The target is the alpha-ketoglutarate-dependent dioxygenase AlkB from Actinomycetota.

Target sequence: MTLFDRGDVRQLLPYDGEVWYHTDVFTLTEAREHLIALVDETPWESRNIVLFGREVPQPRLACWYGDRAYTYSGLTLEPRDFTPRLRELAEVAAGFADCSFNTVLANLYRDGHDSMGWHADDERELGSEPVIASLSFGAVRRFRFRHRESREVVEVALEPGSVLVMRGLTQHCWMHDLPKTTKVTEPRVNLTFRHIA

Starting nanobody, numbered sequentially along the chain: EVQLVESGGGVVQPGGSLRLSCAASGFISGIKFVYWYRQAAGIERELIARILTSGFIYYVDSVKGRFTISRDNSENTMYLQMNSLRAEDTGLYYCAAFSSSRRLGISAWYWGQGTLVTVSS

In silico complex, binder last:
Amino acid sequence: MTLFDRGDVRQLLPYDGEVWYHTDVFTLTEAREHLIALVDETPWESRNIVLFGREVPQPRLACWYGDRAYTYSGLTLEPRDFTPRLRELAEVAAGFADCSFNTVLANLYRDGHDSMGWHADDERELGSEPVIASLSFGAVRRFRFRHRESREVVEVALEPGSVLVMRGLTQHCWMHDLPKTTKVTEPRVNLTFRHIA
Amino acid sequence: EVQLVESGGGVVQPGGSLRLSCAASGFISGIKFVYWYRQAAGIERELIARILTSGFIYYVDSVKGRFTISRDNSENTMYLQMNSLRAEDTGLYYCAAFSSSRRLGISAWYWGQGTLVTVSS
């Protein structure tokens, strides 16, 4: 019997990076249980970033966990201890990424009006070739990579219960975003695991 | 490559027990997670249980309290102890593993061929 691979994983980027996308890592039932628990348990914060000398709200809610402070886009995040749920999810992320993680940024996209603009995770404290694992729960959202030089775009729909692993030259050579959409009215929670030395 | 071989399936009466085994061979040092799935006739394959390296275990609600997943790392074998079996537990039971290694460029799922469990009333 020919069985398809659950979460058959191919390198999404054609060059200058590695992005592995795993689907069905959690069943839809388990993923929904995590979504509900994370929405309820997380002390979500509205954070501002600095643009052109002004503070403007990020178009999403966030909460930072781990044993390191982290500064990106002019925002310094106060860490919290991992919860038991986050320890379990960190192990799932670590298995797919084949590395350990000491921090997680939880993001809540309340509906399609919340978004993440074009950026790379290329801060110095992440190292030269960061390994980043992103777990998704809730609504399906478009996620895009754009090569900094060739301008080639690669797109993936981030499904609930999926894991995205970014490594190699990805943050050096590609930018990524999660665009707004009027088609999504339900929340998405993302957990982005990083190792900060 | 990882190879997974299930055994221990058979015919049992309702209320009975079976113990399934899944033996892993090949590149086993990269195995991160091990799973049991089952597939009944006319139904999509469903997850039964998952065990992480740290010992975190997940069971679906329909088997909680009746099935126990365990593993023996010295024998590279995973087990599914199935107690209080019911007619609806009939199906083909698969062992699955996810394996990864950054050094070797491995990120893949591996599946056994399955072992048949029949609970006859």

Nothing here has been measured: every structure and every effect on binding is a computed prediction.

The binder's Ala108Ser variant and the starting design, our baseline, bind about equally: true or false? True, as predicted. Neither alanine nor serine at this CDR3 position keeps a contact with the target, so the added hydroxyl seems to have nothing to offer. Ala108 stays.

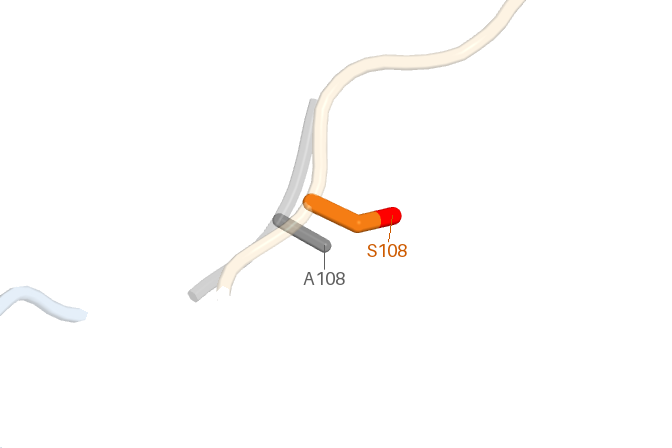
Ala108Ser, with the old side chain gray and the new one orange; target residues, blue in close-ups, are too distant to appear. Only one of the repeated predictions is pictured each time, with dashes for its possible hydrogen bonds; the description keeps to bonds found in a majority of the models.

Does Arg50Tyr leave binding intact? No, predicted binding suffers badly. Arg50, in CDR2, forms salt bridges with the target's Glu30 and Glu88. A neutral ring cannot balance those acids, which may be why the variant has no reliable placement. We keep arginine.

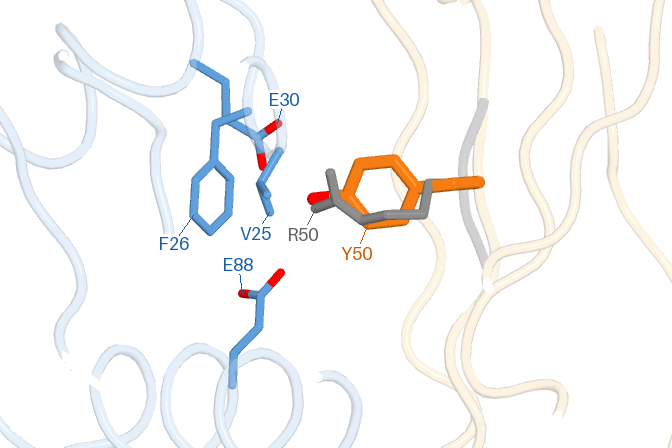
Arg50Tyr laid onto the baseline pose, with target Val25, Phe26, Glu30 and Glu88.

Trp109Asp makes a better binder: do you agree? You should disagree; it is predicted to be far worse, and is dropped. Trp109, in CDR3, lies against the target's Arg6 and hydrogen-bonds to its backbone. Aspartate might look like a partner for arginine, but the loss of a broad aromatic surface probably outweighs any attraction.

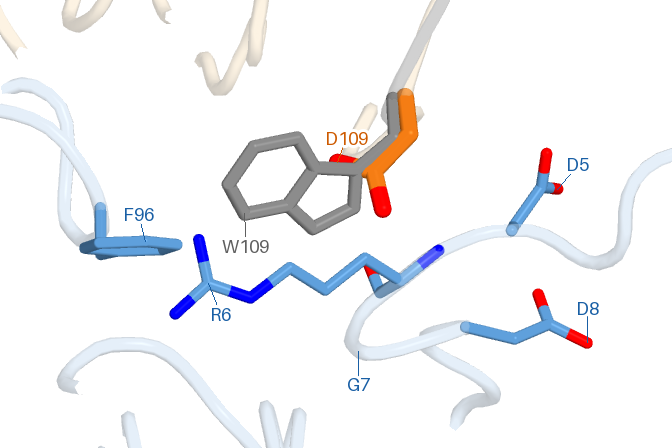
Trp109Asp laid onto the baseline pose, near target Asp5, Arg6, Gly7 and Asp8.

Would Tyr58Ser bind less well than the baseline? Yes, much less well in the model. The CDR2 tyrosine rests against the target's Glu30, and serine is probably too short to cover that surface. No clear binding arrangement emerges, and Tyr58 remains.

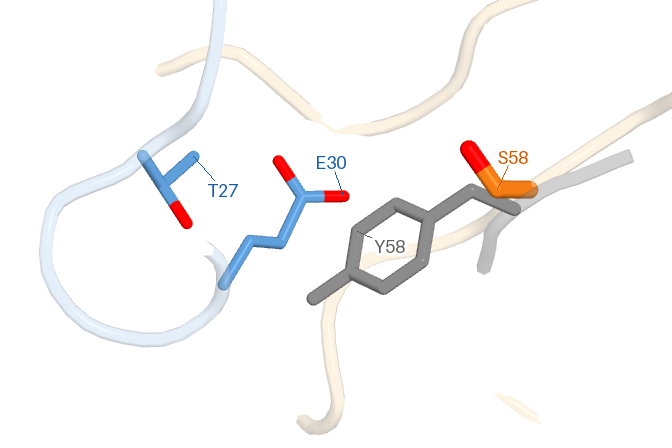
Tyr58Ser beside target Thr27 and Glu30.

Is it true that Leu52Ile binds about as well as the baseline? No, it is predicted to bind worse. Leu52, in CDR2, fits against Glu91 and Val92 on a target helix, whereas the variant's placement is uncertain. Isoleucine is just as large but branches nearer the backbone, so shape seems to matter. Leucine stays.

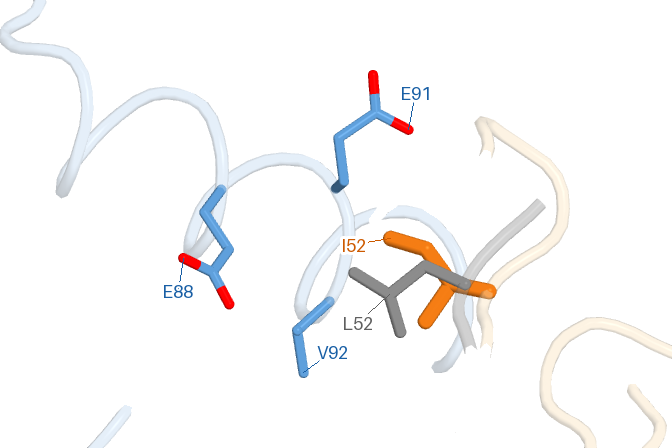
Leu52Ile with target Glu88, Glu91 and Val92.

Does binding survive Phe33Val unharmed? No, computed binding falls sharply, so we keep Phe33. This CDR1 ring covers the target's Val92, Gly95 and Phe96. Glycine leaves room on a helix for a large neighbour, and valine, though hydrophobic, probably cannot fill it.

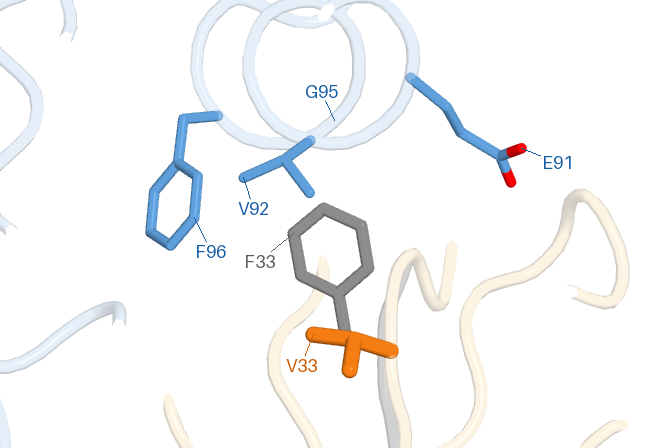
Phe33Val laid onto the baseline pose, with target Val92, Gly95 and Phe96.

Phe56Leu and Ser107Glu together improve on the baseline: agree or disagree? Disagree; the pair is predicted to be far worse, and is set aside. In the baseline, Phe56 of CDR2 leans on the target's Glu88, while Ser107 of CDR3 only grazes the target's Val9 and His22. The variant's contacts are unclear, and this step cannot separate the lost ring from the added charge.

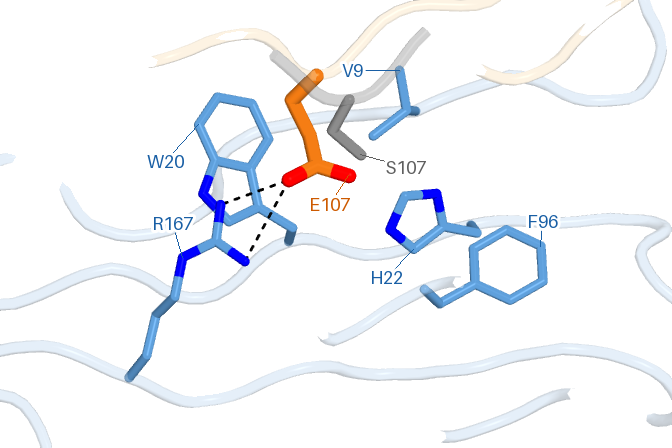
Ser107Glu with target Val9, Trp20, His22, Phe96 and Arg167.

Would Leu52Met weaken binding? Yes, the prediction is worse. Methionine still meets the target's Glu91 and Val92, but the binder's neighbouring Thr53 loses its backbone hydrogen bond to Glu91. The longer side chain may nudge the loop. Leucine, preferred over both hydrophobic alternatives, stays.

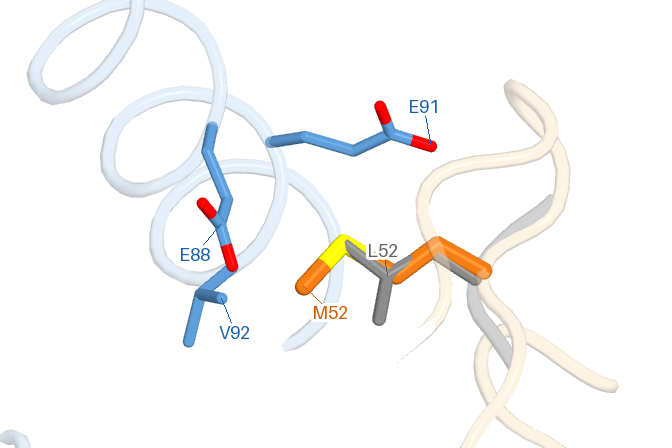
Leu52Met with target Glu88, Glu91 and Val92.

A variant with Lys32Glu and Tyr35Leu, both in CDR1, roughly matches the baseline: true or false? False; its modelled binding is far worse, and neither change is kept. Lys32 touches the target's Gly95 and forms a salt bridge with its Asp98, while the binder's Tyr35 has no lasting contact. Reversing the charge plausibly brings repulsion, but the tyrosine could also be supporting the binder's shape.

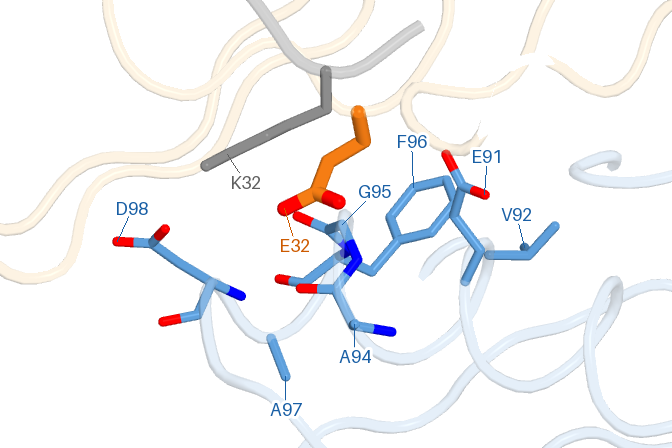
Lys32Glu laid onto the baseline pose, with target residues including Gly95 and Asp98.

Does Phe98Trp leave binding intact? No, it impairs predicted binding. The binder's Phe98, in CDR3, nestles against the target's His22 and Phe96. With tryptophan there is no dependable fit, suggesting that the site suits the smaller ring. Phenylalanine remains.

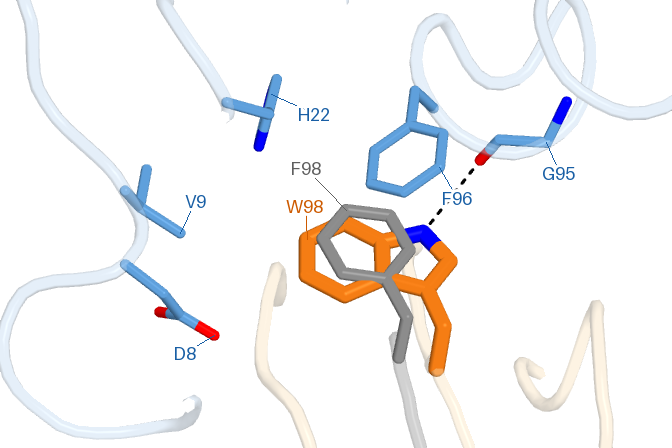
Phe98Trp with target Asp8, Val9, His22, Gly95 and Phe96.

Would you agree that Lys32Tyr with Arg50Leu makes a better binder? The model disagrees: it is far worse, and the baseline stands. Both changes remove a positive charge, giving up salt bridges to the target's Asp98, Glu30 and Glu88. We cannot divide the blame, though the result echoes Arg50Tyr.

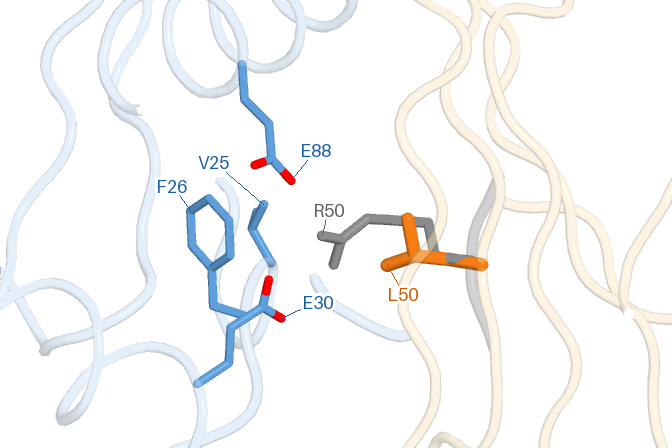
Arg50Leu laid onto the baseline pose, with target Val25, Phe26, Glu30 and Glu88.

Would Ser54Asp bind less well than the baseline? Yes, far less well by prediction, so it is discarded. Ser54, in CDR2, hydrogen-bonds to the target's Glu91 through both backbone and side chain. Aspartate would put one negative charge beside another, a likely reason that this variant finds no convincing position.

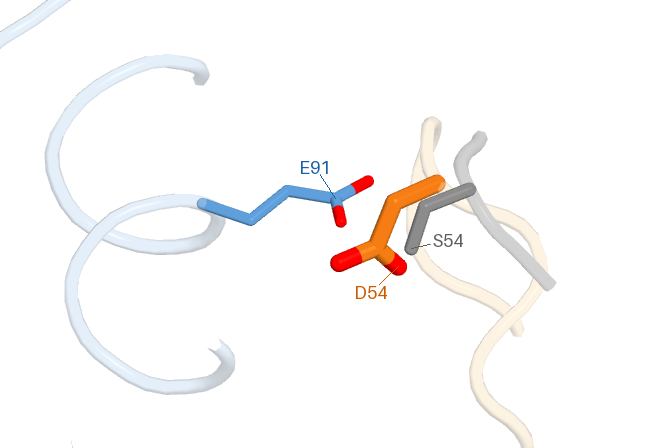
Ser54Asp laid onto the baseline pose, beside target Glu91.

Phe56Leu with Trp109Tyr binds about as well as the baseline: true or false? False; it is predicted to bind better, and becomes the baseline. Leu56 rests on the target's Glu88, as phenylalanine did. Tyr109 gives up tryptophan's packing and hydrogen bond with the target's Arg6 and lies against its Gly7 and Val9. Elsewhere, the binder's Arg50 loses its salt bridge to Glu88, and its Thr53 loses the backbone bond to the target's Glu91.

These contacts do not readily explain the gain, and neither change can take the credit alone. Since Leu56 is acceptable here, suspicion for the earlier pair falls more on Ser107Glu, though without proof.

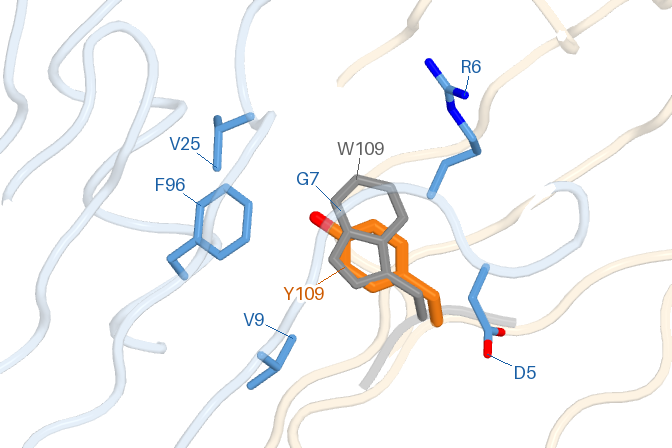
Trp109Tyr with target residues including Arg6, Gly7 and Val9.

Does Ser99Val preserve binding? Yes, and the model says it improves it, so valine joins the baseline. Neither residue at this CDR3 position holds a contact with the target, yet the binder's Thr53 regains its backbone hydrogen bond to the target's Glu91. The effect is presumably indirect, perhaps through a steadier loop.

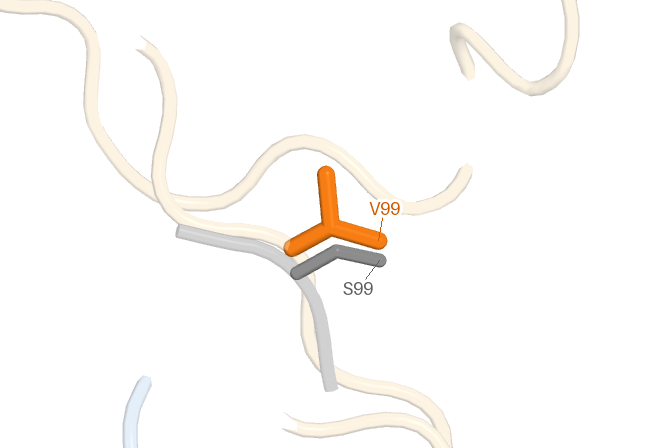
Ser99Val, with no target residue near enough to draw.

Ser54Lys makes a better binder than the baseline: agree or disagree? Agree; predicted binding is far better, and the change is carried forward. Serine's hydrogen bonds to the target's Glu91 disappear, and lysine finds no steady partner. Instead, the binder shifts. Its Arg50 gains a hydrogen bond to the backbone of target Val25, its Leu52 trades target Glu91 for Phe26, and its Thr53 exchanges the backbone bond to Glu91 for a hydrogen bond to target Glu88.

Recall that aspartate here did great harm in the predictions, albeit on an earlier baseline. A positive charge near this acidic helix may help even without a fixed salt bridge.

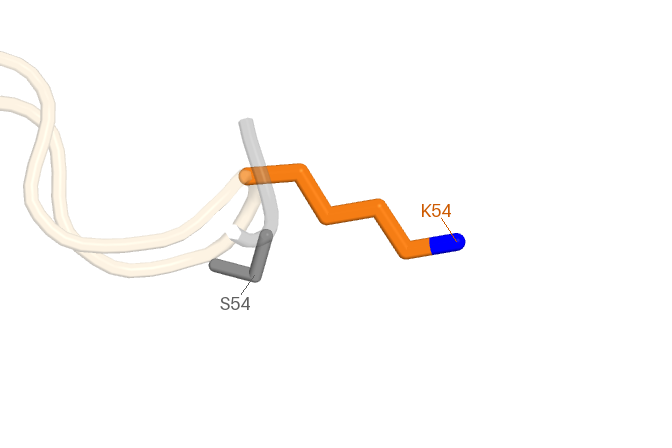
Ser54Lys, with the old binder laid onto the new pose and no target residue close enough to show.

Would Arg102His bind less well than the baseline? No, it is expected to bind about as well. This CDR3 position keeps its backbone hydrogen bond to the target's Asp98, while the side chain leaves Asp98 to touch and hydrogen-bond with the target's Arg167. The binder's Gly55 loses a backbone bond to target Glu88. Gains and losses may cancel, and Arg102 stays.

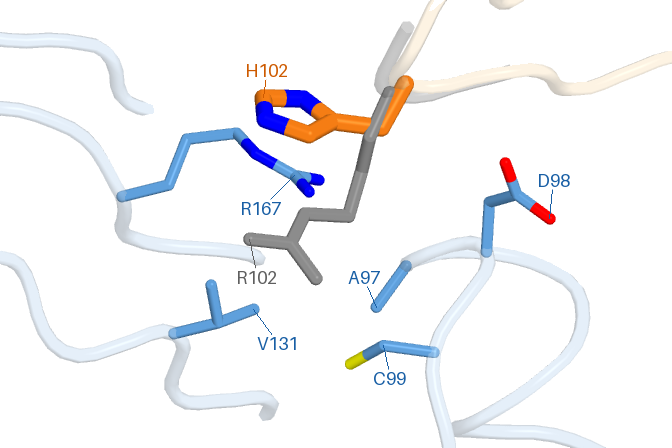
Arg102His with target Ala97, Asp98, Cys99, Val131 and Arg167.

Is it true that Gly105Ala and the baseline bind about equally? It is, according to the model. This CDR3 position has no persistent target contact before or after, and the loop appears to tolerate a methyl group without benefit. Glycine is retained.

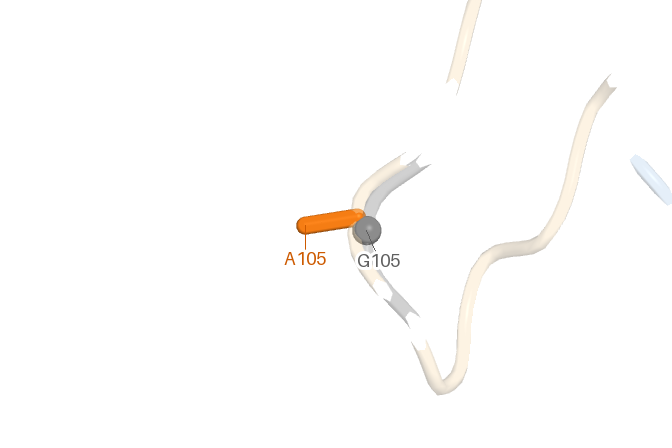
Gly105Ala, with no target residue within drawing range.

The best design overall carries Ser54Lys, Phe56Leu, Ser99Val and Trp109Tyr. It is predicted to bind far better than the start, with a confidently modelled interface.

Final sequence: EVQLVESGGGVVQPGGSLRLSCAASGFISGIKFVYWYRQAAGIERELIARILTKGLIYYVDSVKGRFTISRDNSENTMYLQMNSLRAEDTGLYYCAAFVSSRRLGISAYYWGQGTLVTVSS

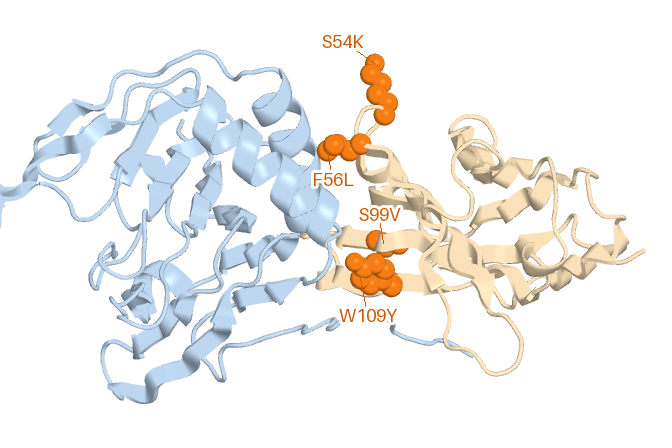
The final complex, with the target pale blue, the binder pale orange and the side chains changed from the start as orange spheres.

What, then, does this target want from a binder? The predictions favor closely fitted nonpolar and aromatic side chains: Phe33 over the target's Val92, Gly95 and Phe96; Phe98 against its His22 and Phe96; Leu52 against its Phe26 and Val92; and Tyr58 on its Thr27 and Glu30. Binder position 109, near the target's Arg6, appears to want an aromatic ring, with tyrosine favored when paired with Leu56.

Around these, the predictions favor positive charge facing the target's acids: Lys32 for its Asp98, Arg50 for its Glu30, and Lys54 without a fixed partner. Hydrogen bonds complete the interface, from the binder's Thr53 and Gly55 to target Glu88, from Ser100 to target Gly95, and from the backbone of position 102 to target Asp98. The binder's Val99 seems to help indirectly.

The predictions argue against acidic residues at binder positions 54 and 109, and less certainly at 32 and 107. They also discourage removing the charge at 50, shrinking the rings at 33 and 58, enlarging the ring at 98, or reshaping the leucine at 52.